# Shaping a nanobody against a BTB domain-containing protein

The target was a BTB domain-containing protein from Aspergillus.

Target sequence: MLDYLYRGDYDEHELATEAQRYQDQGPALPKYANAMMHVTANKYAIRGLKDLTEKRLVSNLIHEWNDTNFIQLIQYVYGPRTPANSTLQTIVAQFAARHVSTLREFQSFHEVLKRFPDFMYVFSSEMMERVIQLEKEAL

Starting nanobody, numbered sequentially like the target: QVQLVESGGGLVQPRGSLRLSCAASGFTISYAFVSWYRQAPGKEREMVSTILPSGSYKNYSDSVKGRFTISRDNAKNTVYLHMNSLKPEDTAVYYCNAFRSRRDPWGQGTQVTVSS

This is the structural model for those sequences.
């Protein structure tokens, strides 16, 4: 956060390294850095930092996709540290729907669906909208 | 055959407007993640804007915020980039990509030239 206030930017790798050193509450992998900074920015109402973290998260998910890292990201985004109804929850659910064909092959994804009912609800809503649209196109 | 085709570029005066189109064929754009990128001569390709499915989330690079708007028209299977208040710095080839696979190729793009 100090880097953003001073430079208007932050280093994802430095934040990920710092988060691993303070890793006392579950997984703090490098892929979580943008999500962690988004929660901090939302807590302190830093709109510019919130926007930057959302943009970087979306870019990383598009270009550097990894199913197992993403499944861990779901658990952070729908866990107790992330505010309910955050933009992160919407982004993650849409990426889960995009990658359902490979995610469904992981037992850990099925366990996340069972243990995180808010994720299950948002993800299912996204999948239902896709089914409705596909049915309209088939008519 | 699956493809995205960019169109709508041209020569425009500063402070003018253009609408770029990213038309999909062979797949449904309504559930695609679509990004616009641009590449000026001698520079690397840079992100301009992204729209997620349903249109509930959109983002913009800092250089275009407030001037460009991304939108989706599912009936036409097309994503648009509405460019207003154009500046000479916006001169570039504009590309769209859905990144449906790791090796999703870039199209030919559409040239936007903002002259003085």
């Amino acid at each position: 956060m100090l880097d953003y206030l001073y430079r208007g930017d932050y280093d994802e790798h430095e934040l990920a390294t710092e988060a691993q050193r303070y890793q006392d509450q579950g997984p703090a992998l490098p892929k979580y850095a943008n999500a962690m900074m988004h929660v901090t920015a939302n807590k302190y109402a830093i709109r510019g930092l919130k926007d930057l973290t959302e943009k970087r998260l979306v870019s990383n998910l598009i270009h550097e996709w990894n199913d197992t890292n993403f499944i861990q990201l779901i658990q952070y985004v729908y866990g107790p540290r992330t505010p309910a109804n955050s933009t992160l929850q919407t982004i993650v659910a849409q990426f889960a729907a995009r990658h359902v064909s490979t995610l469904r092959e992981f037992q850990s994804f099925h366990e996340v669906l069972k243990r995180f009912p808010d994720f299950m609800y948002v993800f299912s809503s996204e999948m239902m909208e896709r089914v409705i649209q596909l049915e309209k196109e088939a008519l | 055959q699956v493809q995205l085709v960019e169109s709508g570029g041209g020569l425009v005066q500063p402070r003018g407007s253009l609408r770029l189109s990213c038309a999909a064929s062979g797949f449904t754009i309504s559930y695609a993640f679509v990004s616009w990128y641009r590449q000026a001569p001698g520079k690397e390709r840079e992100m301009v804007s992204t729209i997620l499915p349903s249109g509930s989330y959109k983002n913009y690079s800092d250089s275009v915020k407030g001037r460009f708007t991304i939108s989706r028209d599912n009936a036409k299977n097309t994503v648009y980039l509405h460019m207003n208040s154009l500046k000479p710095e916006d001169t570039a080839v504009y590309y769209c990509n859905a990144f449906r696979s790791r090796r999703d190729p870039w199209g030919q793009g559409t040239q936007v030239t903002v002259s003085s």

All structures here were modelled, so read every effect on binding as a prediction rather than a measurement.

## CDR1 and its neighbouring loops

The first candidate put lysine in place of the binder's Ser30 and isoleucine in place of Arg102, and all told it was predicted to bind more weakly than the starting design. Ser30 had only grazed target Gln133 and Glu137, and Arg102 had no stable partner. The candidate could not be placed reliably, so the contacts left the loss unexplained.

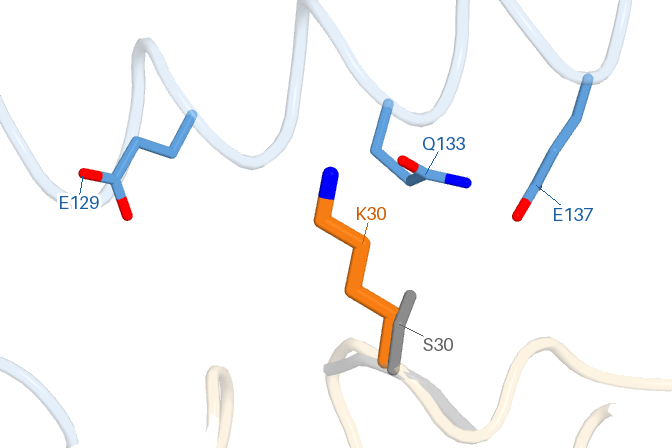
Lysine (orange) in place of Ser30 (gray), overlaid on the parent's pose, with target Glu129, Gln133 and Glu137 (blue). Dashes in these pictures mark polar contacts in a single prediction; a bond that most other predictions lack is treated as absent in the text.

For predicted binding, leucine in place of Phe33 with glycine in place of Tyr57 was severely detrimental. Phe33 had rested against target Gln94, Phe95 and Arg98, and Tyr57 against target Glu54, Val58, Thr87 and Ile91. No convincing complex emerged, perhaps because removing both rings sacrificed too much packing.

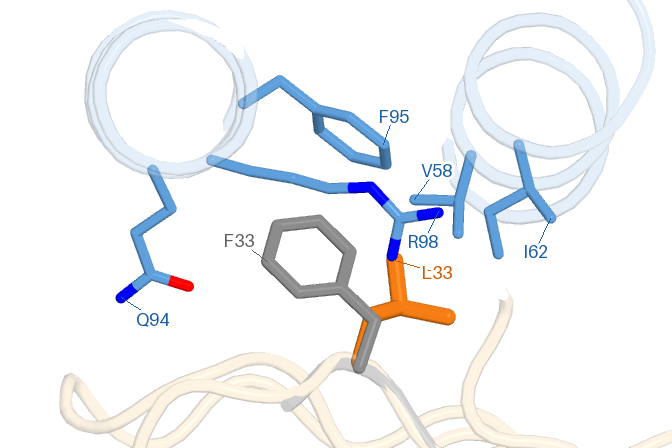
Leucine in place of Phe33, overlaid on the parent's pose, with target Gln94, Phe95 and Arg98.

The binder bearing proline in place of Phe33 and glutamine in place of Phe99 was expected to stick worse than the parent sequence. Its placement was uncertain. Proline can distort a strand, and polar glutamine may have poorly replaced a ring lying against target Ile62 and His63.

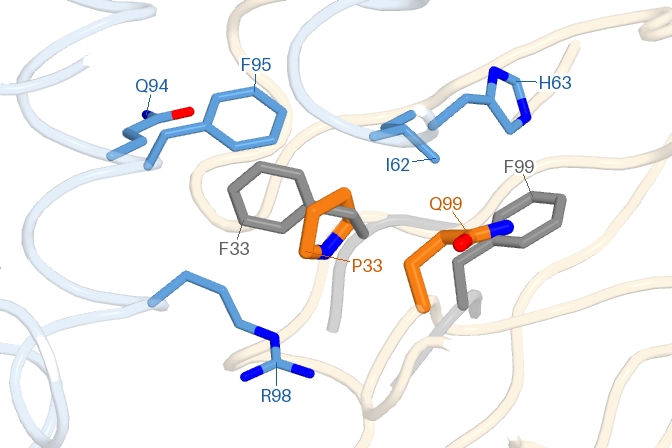
Proline in place of Phe33 and glutamine in place of Phe99, with target Ile62, His63 and Phe95.

With isoleucine alone in place of Phe33, affinity was estimated to be far higher than that of the parent sequence. Ile33 kept the packing against target Phe95 and Arg98 but left Gln94. Elsewhere, binder Thr28 gained a hydrogen bond to target Gln133, while binder Ser56 lost its bond to Gln94. The smaller, branched side chain may have let the nanobody settle differently. This candidate became the parent sequence.

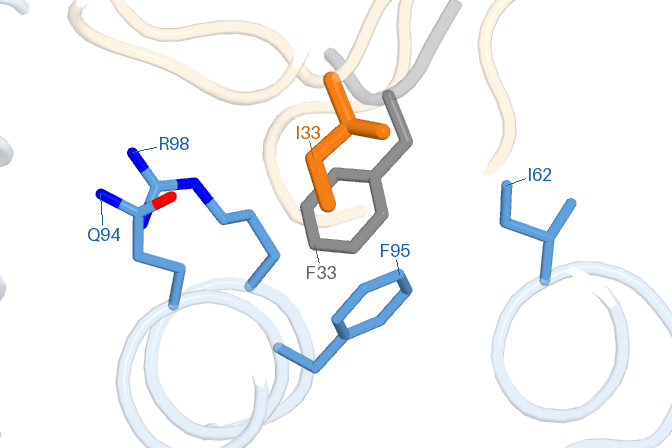
Isoleucine in place of Phe33, with target Ile62, Gln94, Phe95 and Arg98.

## Around target Thr90 and Gln133

Next came methionine in place of Ser56; computed affinity fell sharply relative to the parent sequence. Serine had brushed target Thr90, and methionine found no lasting contact. So small a change in contacts did not explain so large a loss.

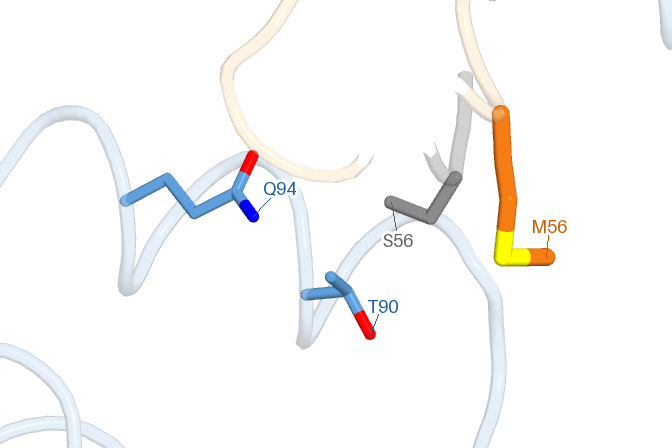
Methionine in place of Ser56, with target Thr90 and Gln94.

Following a mutation to serine in place of Thr28, the target was predicted to be bound about as well as before. Serine preserved the hydrogen bond and packing with target Gln133, though the backbone bond to target Glu137 disappeared. Threonine's methyl group seemed dispensable, but the parent sequence stayed.

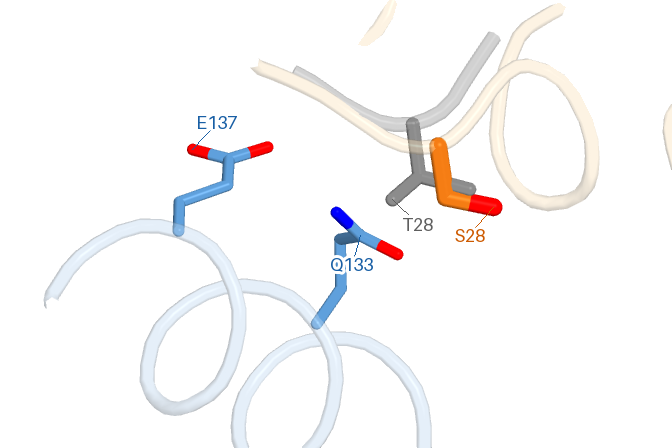
Serine in place of Thr28, with target Gln133 and Glu137.

All told, the candidate with isoleucine in place of Tyr31 and tryptophan in place of Arg100 bound more weakly in the prediction. Ile31 kept a backbone hydrogen bond to target Arg98 but lost tyrosine's bond to the backbone of target Glu126. Trp100 removed a like-charge pairing with target Arg130, along with a salt bridge to target Glu137. Either polar loss could have mattered.

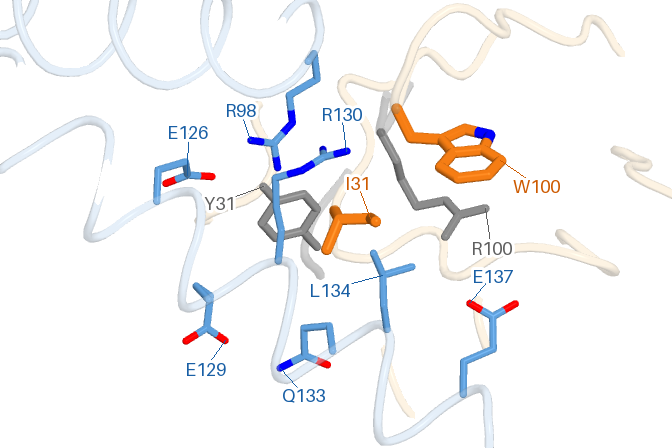
Isoleucine in place of Tyr31 and tryptophan in place of Arg100, with target Glu126, Arg130 and Glu137.

## Aromatic and charged contacts along the helices

For modelled binding, isoleucine in place of Tyr57 with serine in place of Phe99 was strongly detrimental. In the parent sequence, Tyr57 lay against target Glu54 and Val58 and hydrogen-bonded to the Lys55 backbone, while Phe99 now met target Arg98 and His99. The candidate had no dependable pose; its smaller side chains probably covered these surfaces poorly.

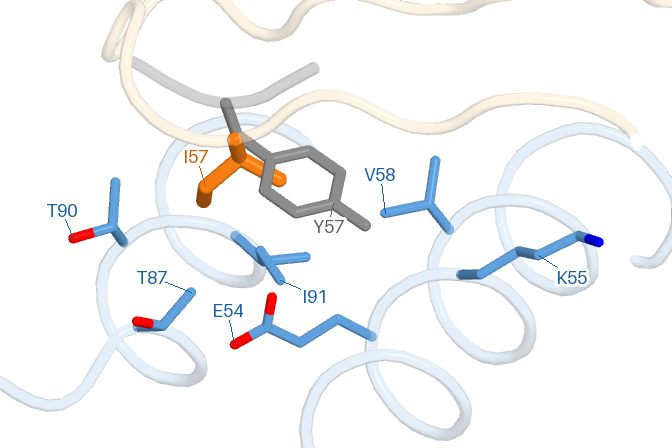
Isoleucine in place of Tyr57, with target Glu54, Lys55 and Val58.

The binder bearing isoleucine in place of Tyr31 and serine in place of Tyr57 was predicted to stick worse than the parent sequence. Ile31 again lacked the bond to target Glu126, and Ser57 only skimmed target Glu54, Thr87 and Ile91. Binder Leu52 picked up target Val58, but such gains apparently could not replace the tyrosines, which combine a broad ring with a hydrogen-bonding hydroxyl.

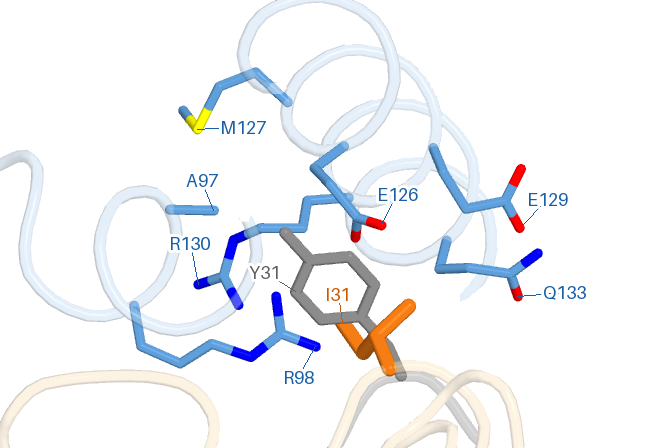
Isoleucine in place of Tyr31, with target Arg98, Glu126, Arg130 and Gln133.

With threonine in place of Arg100 and proline in place of the binder's Ser101, affinity was estimated to be far lower than that of the parent sequence. No trustworthy arrangement was found. Threonine lacked the charge that had paired with target Glu137, and proline may have constrained CDR3 where serine had lightly met target Arg98 and Arg130.

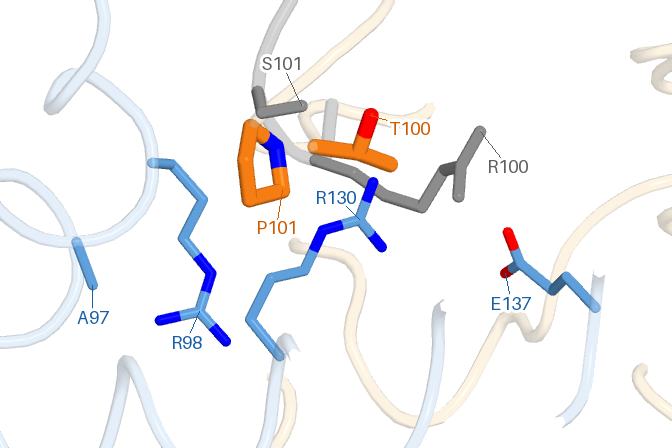
Threonine in place of Arg100 and proline in place of Ser101, overlaid on the parent's pose, with target Arg98, Arg130 and Glu137.

The next candidate carried arginine in place of Ser54 and aspartate in place of Ser101; predicted affinity increased relative to the parent sequence. Both serines had made only glancing contact. Arg54 formed a salt bridge with target Glu126, despite lying near the positive target Arg98, and Asp101 formed one with target Arg130. Complementary charges plausibly helped, though neither mutation could be credited alone. Both were carried forward.

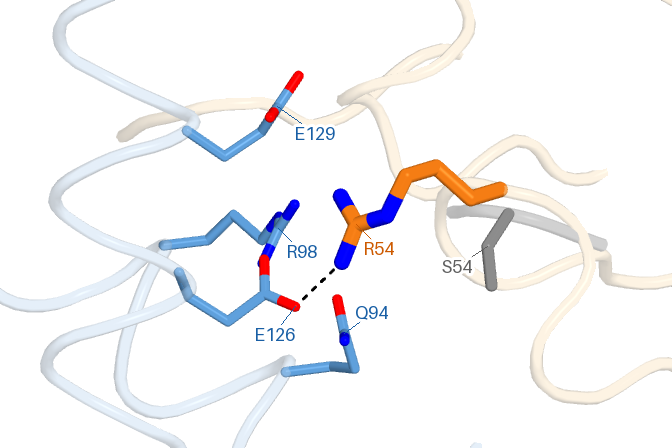
Arginine in place of Ser54, with target Arg98, Glu126 and Glu129.

## CDR3 near target Phe95 and His99

With isoleucine in place of Ser56 and methionine in place of Phe99, the target was expected to be bound about as well as by the parent sequence. Ile56 packed against target Thr90 and Gln94, which serine had scarcely reached, while Met99 traded target Arg98 and His99 for Phe95. Gains and losses may have cancelled, and the pair was not kept.

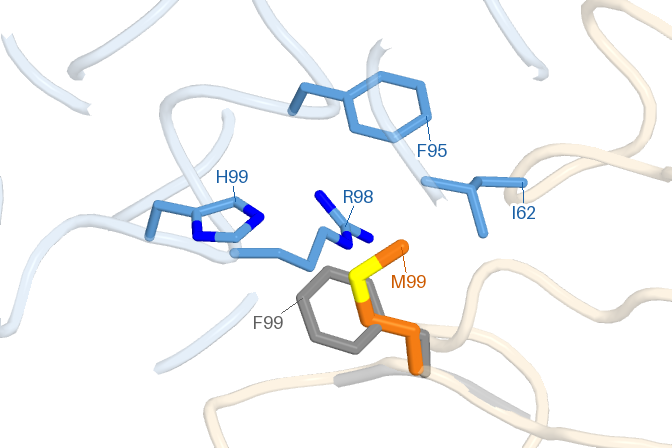
Methionine in place of Phe99, with target Phe95, Arg98 and His99.

All told, the candidate with alanine in place of Arg54 and tyrosine in place of Phe99 was computed to bind much like the parent sequence. Ala54 gave up the salt bridge to target Glu126, whereas Tyr99 nestled against target Ile62, Phe95 and His99 and hydrogen-bonded to that histidine. One change possibly offset the other, and the parent sequence stood.

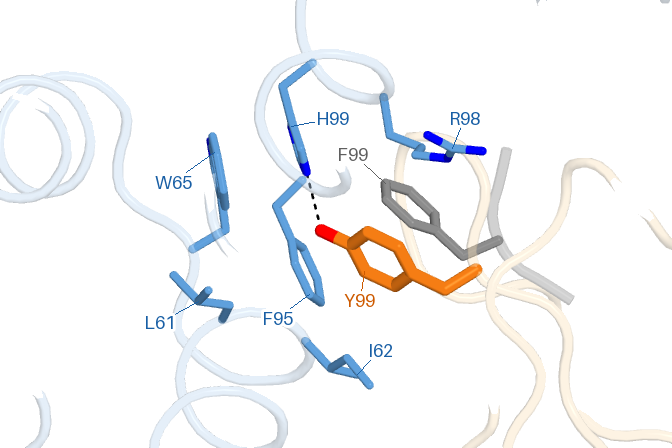
Tyrosine in place of Phe99, with target Ile62, Phe95 and His99.

For predicted binding, methionine in place of Phe99 with asparagine in place of Asp104 was beneficial. Met99 left target Arg98, kept His99 and reached Ile62 and Phe95, a largely hydrophobic patch suited to a flexible, nonpolar chain. Binder Asp101 gained packing with target Arg98 and His99, and binder Phe27 with target Glu137. Position 104 had no steady contact before or after, but losing its charge may have acted indirectly, so methionine could not take sole credit. Both mutations entered the parent sequence.

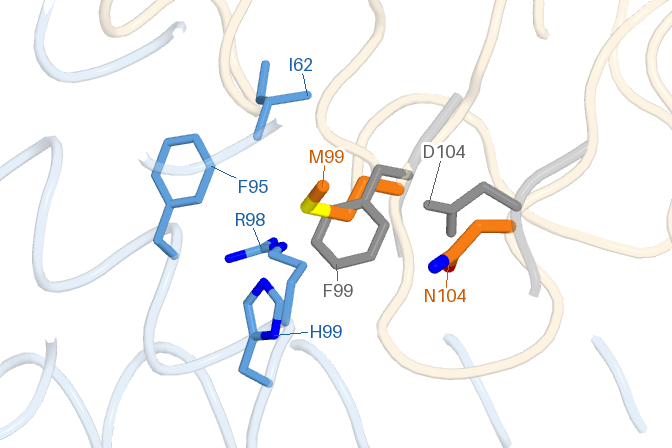
Methionine in place of Phe99 and asparagine in place of Asp104, with target Ile62, Phe95, Arg98 and His99.

The binder bearing leucine in place of Asp101 was predicted to stick far worse than the parent sequence. By then, Asp101 hydrogen-bonded to the backbones of target Arg98, Val100 and Ser101, and to that serine's side chain. Leucine merely brushed these residues. Although similar in shape to aspartate, its side chain cannot accept hydrogen bonds, which likely explained the loss.

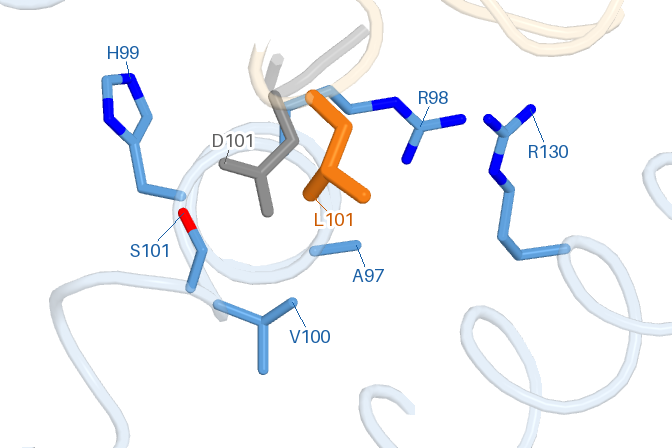
Leucine in place of Asp101, with target Arg98, His99, Val100 and Ser101.

## The CDR2 turn

With glutamine in place of Pro53 and glutamate in place of Arg102, the target was expected to be bound worse than by the parent sequence. Gln53 retained proline's packing with target Gln94 and Arg98 and added hydrogen bonds to Gln94. However, Glu102 largely lost arginine's contact with target Ser101, and binder Asp101 stopped packing against target Arg98. Those losses, or the loss of proline's rigidity, may have outweighed the new bonds.

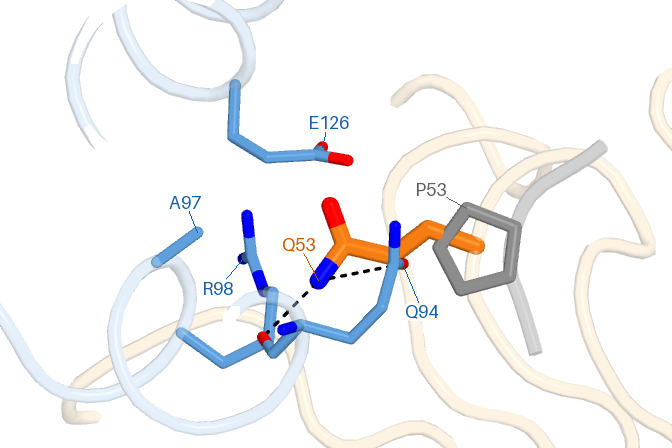
Glutamine in place of Pro53, with target Gln94, Ala97 and Arg98.

Another candidate put lysine in place of Arg54; modelled affinity roughly matched that of the parent sequence. The salt bridge moved from target Glu126 to Glu129, suggesting that either glutamate could partner a positive side chain. Arginine was retained.

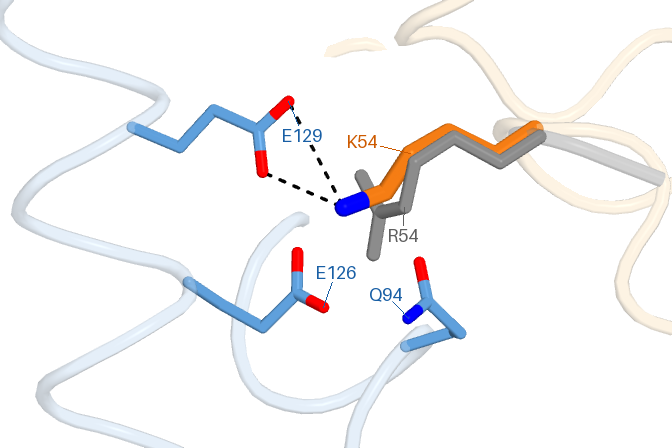
Lysine in place of Arg54, with target Gln94, Glu126 and Glu129.

Following a mutation to leucine in place of Arg54, the target was predicted to be bound worse than by the parent sequence. Leucine lost the salt bridge to target Glu126 and found no stable substitute. This suggested that positive charge helped here, and that the accompanying Tyr99 may have masked a cost of alanine earlier.

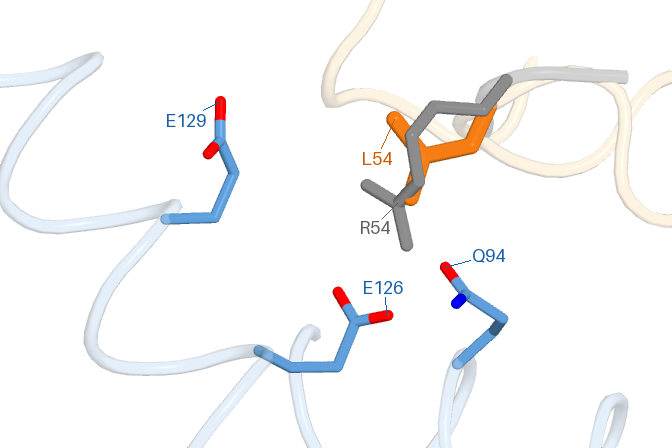
Leucine in place of Arg54, with target Gln94, Glu126 and Glu129.

## The whole interface

The best design carried Ile33, Arg54, Met99, Asp101 and Asn104. It was predicted to bind far better than the starting nanobody, and its interface was modelled with confidence.

Final sequence: QVQLVESGGGLVQPRGSLRLSCAASGFTISYAIVSWYRQAPGKEREMVSTILPRGSYKNYSDSVKGRFTISRDNAKNTVYLHMNSLKPEDTAVYYCNAMRDRRNPWGQGTQVTVSS

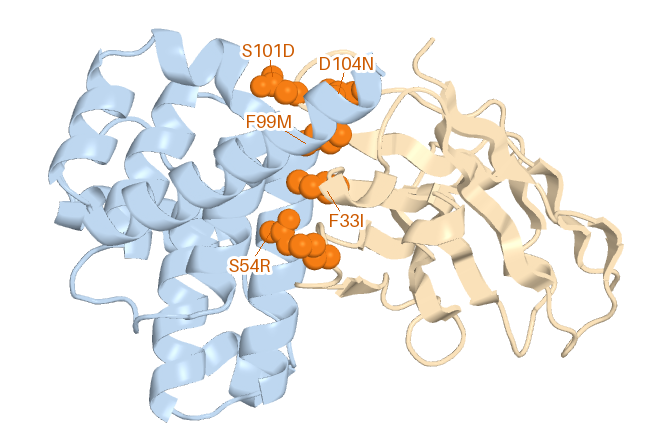
The final complex, with the target pale blue, the binder pale orange and side chains that differ from the start as orange spheres.

The predictions favored a binder that met target Phe95 and its neighbours with nonpolar side chains: compact isoleucine at position 33, and methionine at 99 when accompanied by Asn104. Around this centre, they favored a hydrogen-bonding aspartate at 101 and arginine or lysine at 54, facing target Glu126 or Glu129. They also supported keeping binder Tyr31, Tyr57 and Arg100, although those were changed only in paired mutations. Threonine and serine served about equally at 28.

The predictions disfavored leucine at binder positions 54 and 101, methionine at 56, and combinations that stripped away those tyrosines or put proline at 33 or 101.